User: A tyrosine on one strand of my target, a DUF4232 domain-containing protein from Streptomycetaceae, meets both a loop and a helix of my 64-residue minibinder.

Target: MVRRMGAAVAAVGMGLLVIAPAQADSTATEATTFRFSAGGAVCLATPESPHWSSGAADRRILFKTRVTCDSTYPSVTVRIKGRLERGPLIGPKHIAATSDQTQVIKKGASATFYTPQIGGAQVSEPGWYTGTVTGQITAPVPGNIDDGHSRTVEVR

Starting binder: QQNQPGFEDPEIERREQEEFHKLARKYIKKSLEASKVGGAAERRVLREAQKAREKLERENRARQ

The predicted pose of the binder on its target:
């Protein structure tokens, strides 16, 4: 009685189910020096490794972004936006602090930008940290935005 | 460009800013020259600058 065989045959495709592991992010262990420009001006920026502040009155975890510019203008206005991120060495991190600072940098001069900035978050939990930043010349002629990051380091 | 009160020791920060400035003056000139050649040359200069910065940071930590 052939018509009474009601077994449903589910066709199982030959599709491969690829379960990708959480990606290890080895690029988080190298810092970057990056460049941003506008018209007749260029700046180089270097985010440094997160660390405990060295001052006696204000102890927190922070990182610095060192910037040098050269230009045909007497000065340029530079905006640096920073994110201090905390989390495992490999894997997703969370924002622990931010900064958004603008400074005028005279021709041939350097400046330091801080994340967190004065009045910002009090970050004090030991752990693994990375700083990420963007930089832009905003005056006299606005330019491109570029980005970089510090090494990922353990701050004890 | 002034030190922020309470964040860093002023003498340490002054010294580190001076060291950075000397290094950065060299590499900003090289970066400008390299950008006229092309992107690969510029990326090489930026990697050199980063390596020089990391070496300076290690030397500064060893001194302290």
């Amino acid at each position: 009685m052939v018509r009474r065989m009601g077994a449903a045959v589910a066709a199982v495709g030959m599709g491969l189910l690829v379960i990708a592991p959480a990606q290890a992010d080895s690029t988080a262990t190298e810092a970057t020096t990056f460049r941003f420009s506008a018209g007749g001006a260029v700046c180089l920026a270097t985010p440094e490794s997160p660390h405990w502040s060295s001052g006696a009155a204000d102890r927190r975890i922070l990182f610095k972004t060192r910037v040098t510019c050269d230009s045909t203008y007497p000065s340029v206005t530079v905006r640096i936006k920073g994110r201090l991120e905390r989390g495992p060495l490999i894997g997703p991190k969370h924002i622990a602090a931010t900064s958004d600072q603008t400074q005028v940098i005279k021709k041939g001069a350097s400046a330091t930008f801080y994340t967190p900035q004065i009045g910002g978050a009090q970050v004090s939990e030991p752990g693994w940290y990375t700083g990420t930043v963007t930089g832009q010349i905003t005056a006299p002629v606005p330019g491109n935005i570029d980005d970089g990051h510090s090494r990922t380091v353990e701050v004890r | 460009q002034q030190n922020q009160p309470g964040f860093e020791d002023p003498e340490i920060e002054r010294r580190e800013q001076e060291e950075f400035h000397k290094l950065a003056r060299k590499y900003i000139k090289k970066s400008l020259e390299a950008s006229k050649v092309g992107g690969a040359a510029e990326r090489r200069v930026l990697r050199e600058a980063q390596k020089a910065r990391e070496k300076l940071e290690r030397e500064n930590r060893a001194r302290q």

How does the binder sit?

Model: Every structure and outcome here is a computed prediction, with no assay behind it. That tyrosine is target Y114. The binder's opening loop lies against it, helix 1 crosses the target's strands from K64 and R66 to V42 and L44, and helix 2 reaches target A31 and E48. Each mutant is compared with the baseline, the best binder so far.

User: Binder H21 touches target A109 and hydrogen-bonds to S110, while binder S31 rests on target L44. Is H21T with S31Y expected to enhance or reduce affinity?

Model: It is expected to enhance it, and both changes enter the baseline. T21 keeps the bond to target S110. Y31 lies against target R35, V42 and L44 and hydrogen-bonds to R35, which loses its salt bridge to binder E42. The ring plausibly covers this nonpolar patch better, though either change could be responsible.

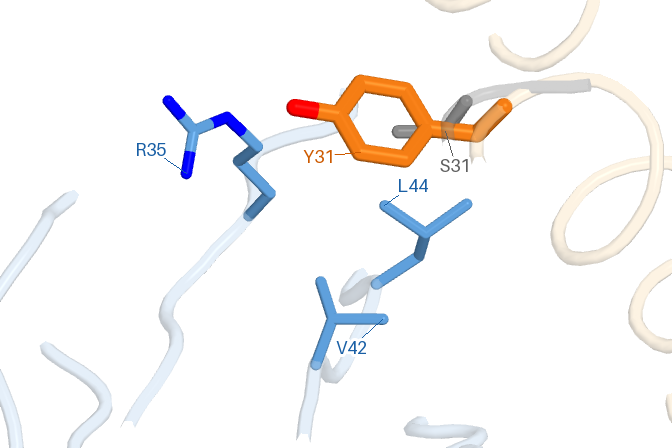
S31Y beside target R35, V42 and L44, with the old side chain gray, the new one orange and target residues blue. Dashes in these pictures mark polar contacts in a single prediction; the description keeps to bonds found in a majority of the models.

User: Binder F20 touches target R66, V67, T68 and S110, and binder I28 touches target V42, L44 and T68 through D70. What is the predicted net effect of F20Y with I28L?

Model: Essentially none, so the baseline stays. Y20 bonds to the backbone of target R66 but leaves V67 and T68, and L28 loses target V42. The added bond may offset the lost packing.

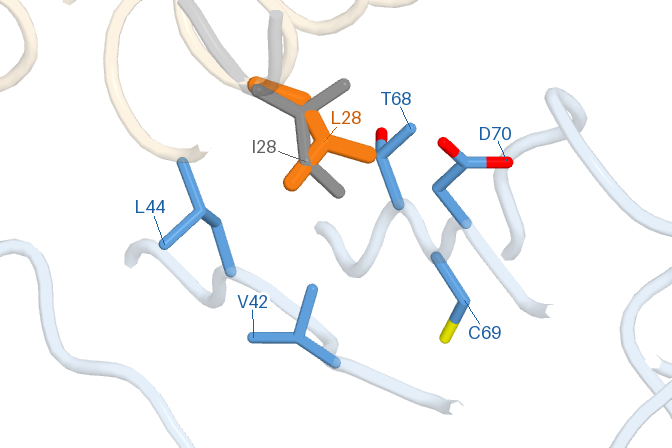
I28L with target V42, L44, T68, C69 and D70.

User: Binder E54 sits near target E30, bonds to the A31 backbone and forms a salt bridge with R151. Does E54P, together with F20Y, raise, lower or preserve binding?

Model: It lowers predicted binding, and neither change is kept. Y20 again bonds to target R66, while P54 has no lasting contact. Proline, which disrupts helices, is the likelier cause.

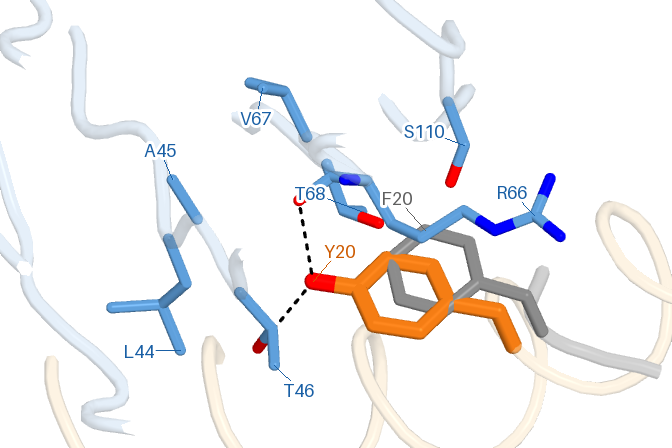
F20Y among target residues including R66, V67, T68 and S110.

User: Binder A24 rests on target T68, and binder Q50 bonds to target E30 and the A31 backbone. Is complex formation favored or disfavored by A24G with Q50N?

Model: Favored, in the prediction, and both changes join the baseline. G24 only grazes target T68, N50 keeps those bonds and adds one to target T33, and binder L46 reaches target L44. Shorter side chains may let the helices settle closer, but their effects cannot be separated.

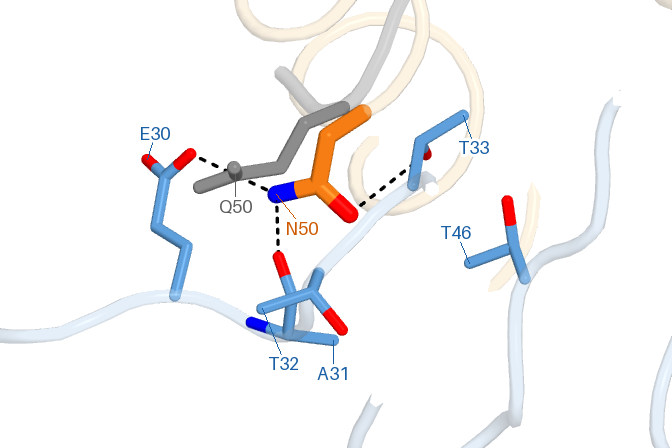
Q50N with target E30, A31, T32, T33 and T46.

User: Binder F7 nestles among target D58, R60, L62, Y114 and P116 through I118, while binder A49 brushes target T33. In the model, does F7H with A49L tighten or loosen the complex?

Model: Neither appreciably, so the baseline holds. H7 loses the ring packing and keeps just a backbone bond to target G55, while L49 meets target T33 and L44. A loss and a gain may cancel.

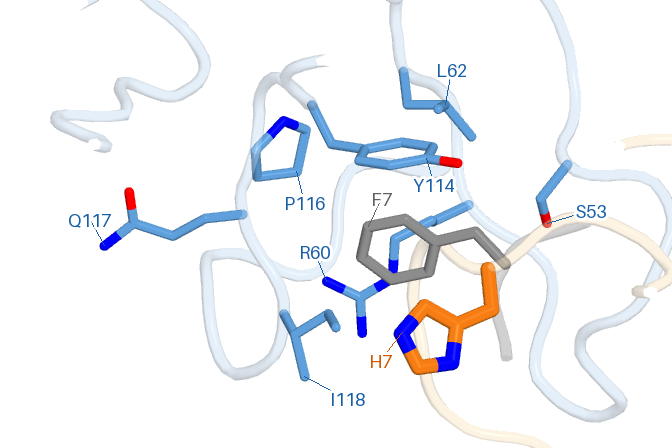
F7H among target residues including R60, L62, Y114 and I118.

User: F7Y alters that same ring, and E54A removes a glutamate touching target E30 and A31. Should the pair enhance or reduce affinity?

Model: It is expected to do neither, and is not carried forward. Y7 keeps most of the packing and bonds to target R60 and the P116 and Q117 backbones, while A54 has no stable contact. The new bonds may merely replace bonds to water.

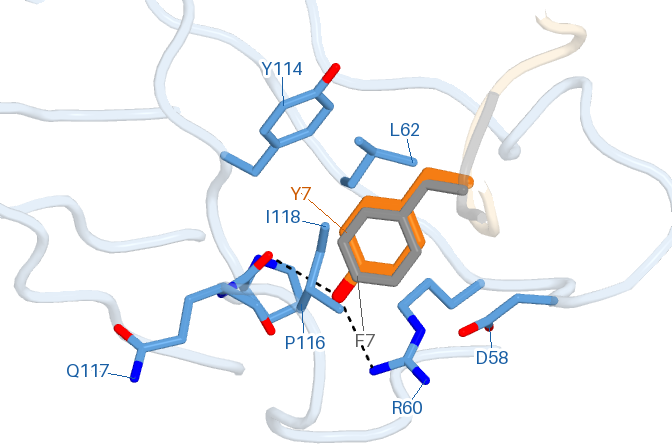
F7Y with target residues including R60, Y114, P116 and Q117.

User: Binder F20 now lies against target E48 and R66, with binder E54 still beside target E30 and A31. What is the net effect of F20W with E54D?

Model: No clear net effect is predicted, and the baseline stands. W20 adds contact with target T46 and a bond to E48, and D54 forms a salt bridge with target R151. Losses elsewhere, including binder L46 leaving target L44, may balance these gains.

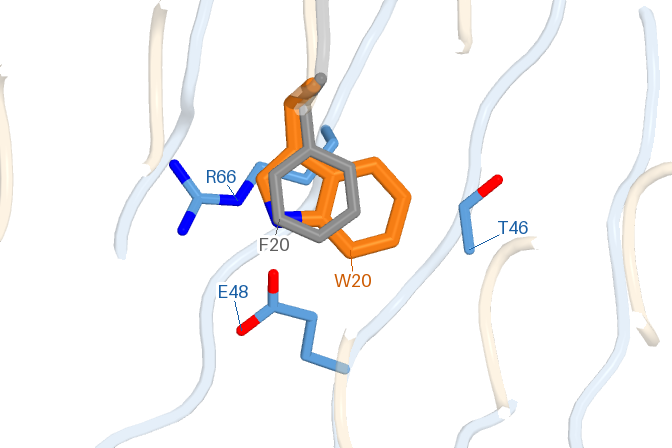
F20W with target T46, E48 and R66.

User: Binder E8 bonds to target H51 and S54 and pairs with K64, while binder N50 bonds to target E30, A31 and T33. Does E8S with N50I raise, lower or preserve binding?

Model: It lowers computed binding, so the mutant is set aside. S8 hardly reaches the target, I50 touches target T32 and T33 without hydrogen bonds, and binder F7 slips off target D58, R60 and L62. Lost polar contacts at either position could explain it.

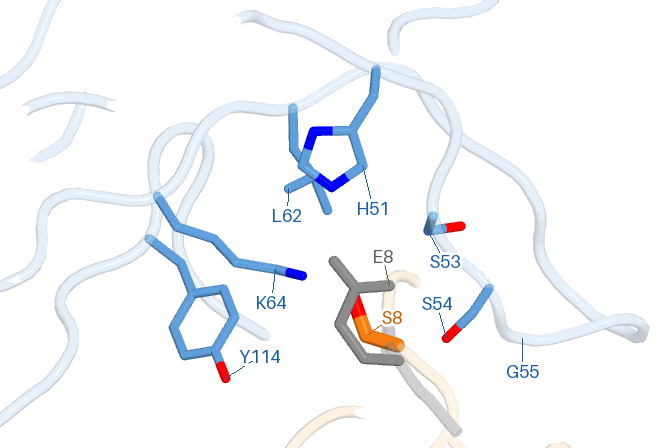
E8S near target residues including H51, S54 and K64.

User: Binder E13 forms salt bridges with target K64 and R66 and bonds to Y114, and binder F20 touches target E48 and R66. Does E13V with F20S favor or disfavor complex formation?

Model: It is predicted to favor it, making this the new baseline. V13 just skims target Y114, and S20 skims target R66, T68 and S110. Binder E8 shifts onto target S53 and Y114, giving up H51. The contacts do not readily explain the gain, since both changed positions lose interactions.

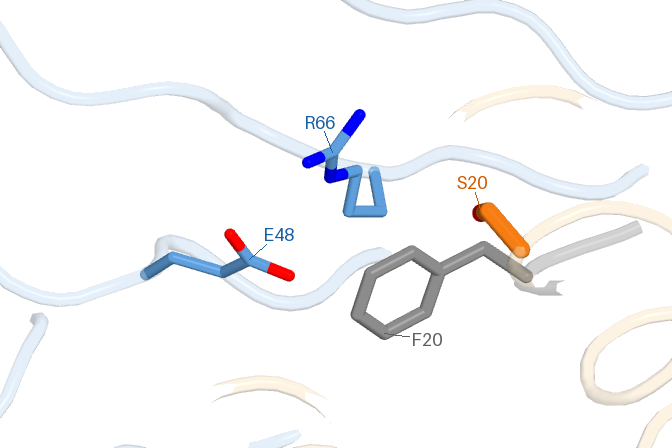
F20S with target E48 and R66.

User: Binder E16 forms salt bridges with target K64 and R66, and binder A49 brushes target T33. What is the net effect of E16I with A49L?

Model: A net loss in predicted binding, so neither stays. I16 scarcely meets target R66, L49 again touches target T33 and L44, and the binder's loop loses bonds to target S54 and G55. Since A49L is tolerated alongside F7H, the missing salt bridges are the likelier cause.

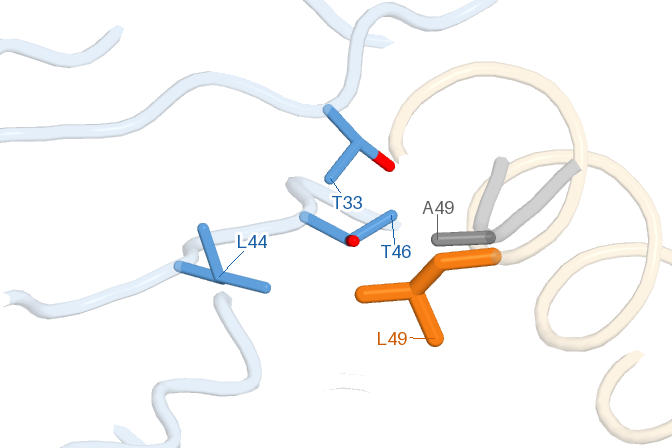
A49L with target T33, L44 and T46.

User: Binder Q2 has no stable contact, while binder E57 bonds to target S49 and lies against the like-charged E48. Does Q2F with E57L raise, lower or preserve binding?

Model: It roughly preserves predicted binding, and the baseline remains. F2 finds no partner, and L57 touches target E48 and S49 without hydrogen bonds. Relief from repulsion may compensate for the lost bonds.

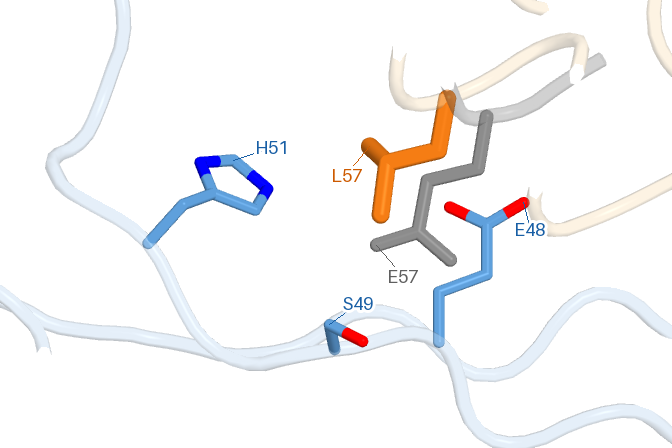
E57L with target E48, S49 and H51.

User: Binder G24 grazes target T68 and S110, and binder E54 touches target E30 and A31 and pairs with R151. Is the complex favored or disfavored by G24I with E54D?

Model: Strongly disfavored in the model, so both are dropped. I24 presses on target T68, and D54 hardly reaches target R151. Because E54D is tolerated alongside F20W, the probable problem is a bulky isoleucine where helix 1 passes close to the target.

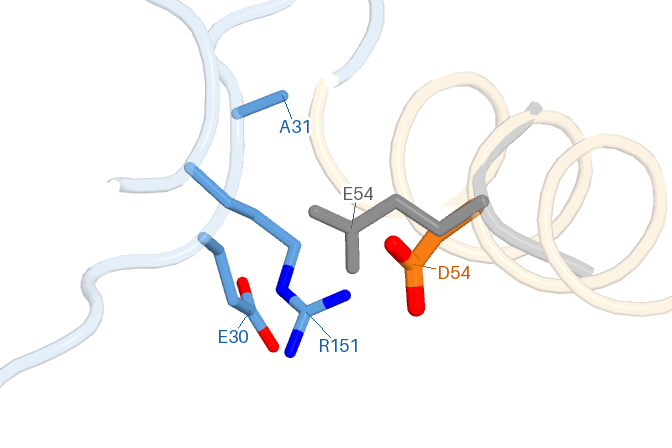
E54D with target E30, A31 and R151.

User: Binder R25 bonds to the backbone of target G108, and binder E16 pairs with target K64 and R66. Does E16L with R25E tighten or loosen the modelled complex?

Model: It loosens the modelled complex, and the baseline is unchanged. L16 only brushes target R66, and E25 cannot donate the bond to target G108. Leucine offers no countercharge to the basic pair, though either loss may matter.

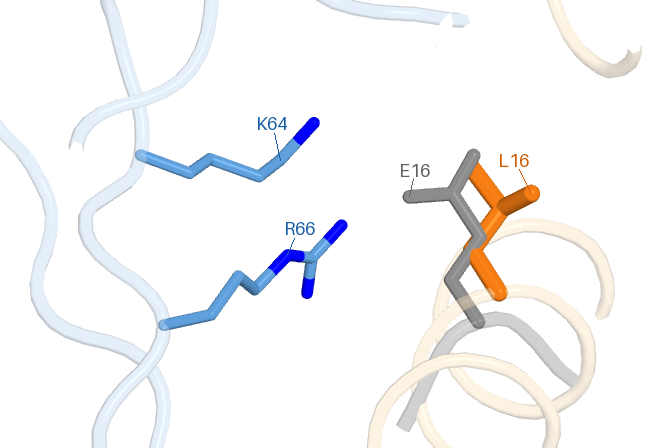
E16L with target K64 and R66.

User: Binder Q17 bonds to target T112 and the S110 backbone, and binder L46 rests on target L44. Is Q17E with L46M expected to enhance or reduce affinity?

Model: Little difference is expected, so neither is adopted. E17 loses those bonds, while M46 spreads across target T33, F34, R35 and L44. Broader packing may make up for the polar loss.

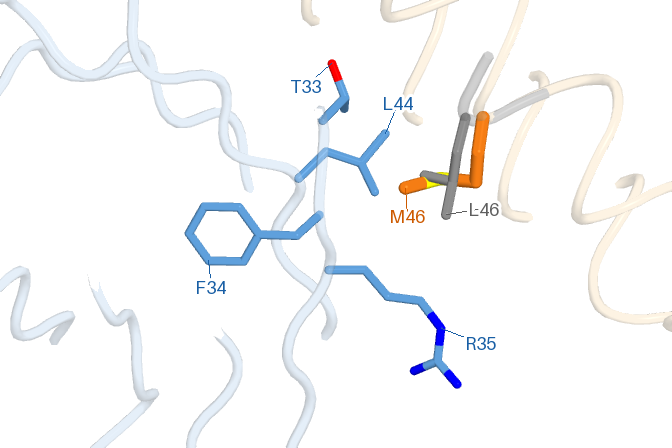
L46M with target T33, F34, R35 and L44.

User: Binder N3 has no regular partner, and binder I12 just reaches target S54. What is the net effect of N3Q with I12E?

Model: Practically none is predicted, and the baseline stays. Q3 grazes target I118 and E12 grazes target S54, suggesting that both positions are peripheral.

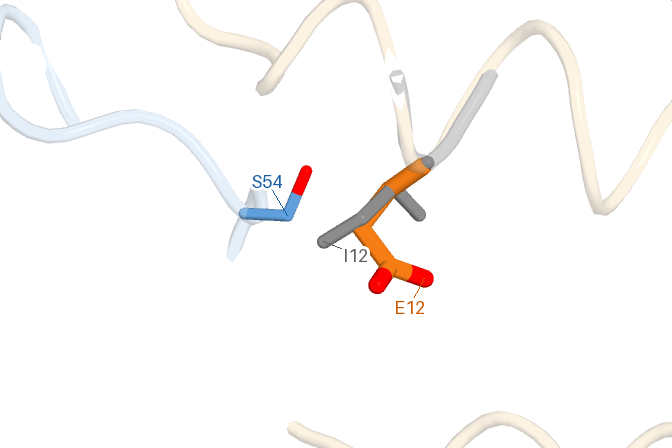
I12E with target S54.

User: E16K replaces the partner of target K64 and R66, and R25K replaces the arginine bonded to target G108. Does this mutant raise, lower or preserve binding?

Model: It lowers predicted binding and is not kept. K16 holds no contact, plausibly because the target's basic pair repels it. K25 loses the bond to target G108, which may also contribute.

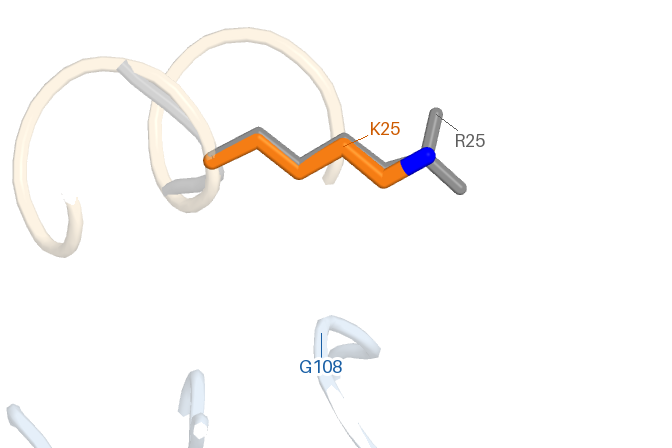
R25K with target G108.

User: Which design is best overall?

Model: The baseline carrying E13V, F20S, H21T, A24G, S31Y and Q50N. It is predicted to bind far better than the start, with a confidently modelled interface.

Final binder: QQNQPGFEDPEIVRREQEESTKLGRKYIKKYLEASKVGGAAERRVLREANKAREKLERENRARQ

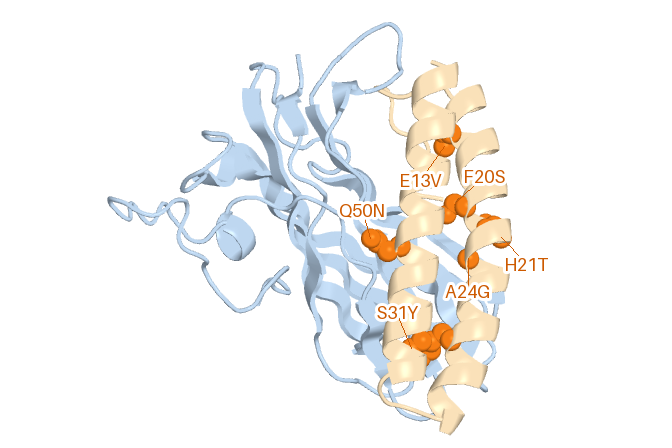
The final complex, with the target pale blue, the binder pale orange and side chains that differ from the start as orange spheres.

User: What does this target want from a binder?

Model: The changes come in pairs, so preferences at single positions are inferred. The predictions most consistently favor an acidic residue at binder position 16, facing target K64 and R66. In the binder's loop, they favor E8 beside target S54 and K64, while phenylalanine or tyrosine at 7 fills the space near target L62 and Y114.

Around target V42 and L44, the favored design supplies nonpolar surface from binder I28, Y31, L32 and L46, with Y31 also bonding to target R35. Hydrogen bonds come from binder N50 to target A31 and T33, and from binder R25 to target G108. Binder position 24 appears to need a tiny side chain, and position 20 needs no ring.

The predictions argue against bulk at binder position 24, a hydrophobic or positive residue at 16, proline at 54, and stripping the polar contacts from 8 and 50 together.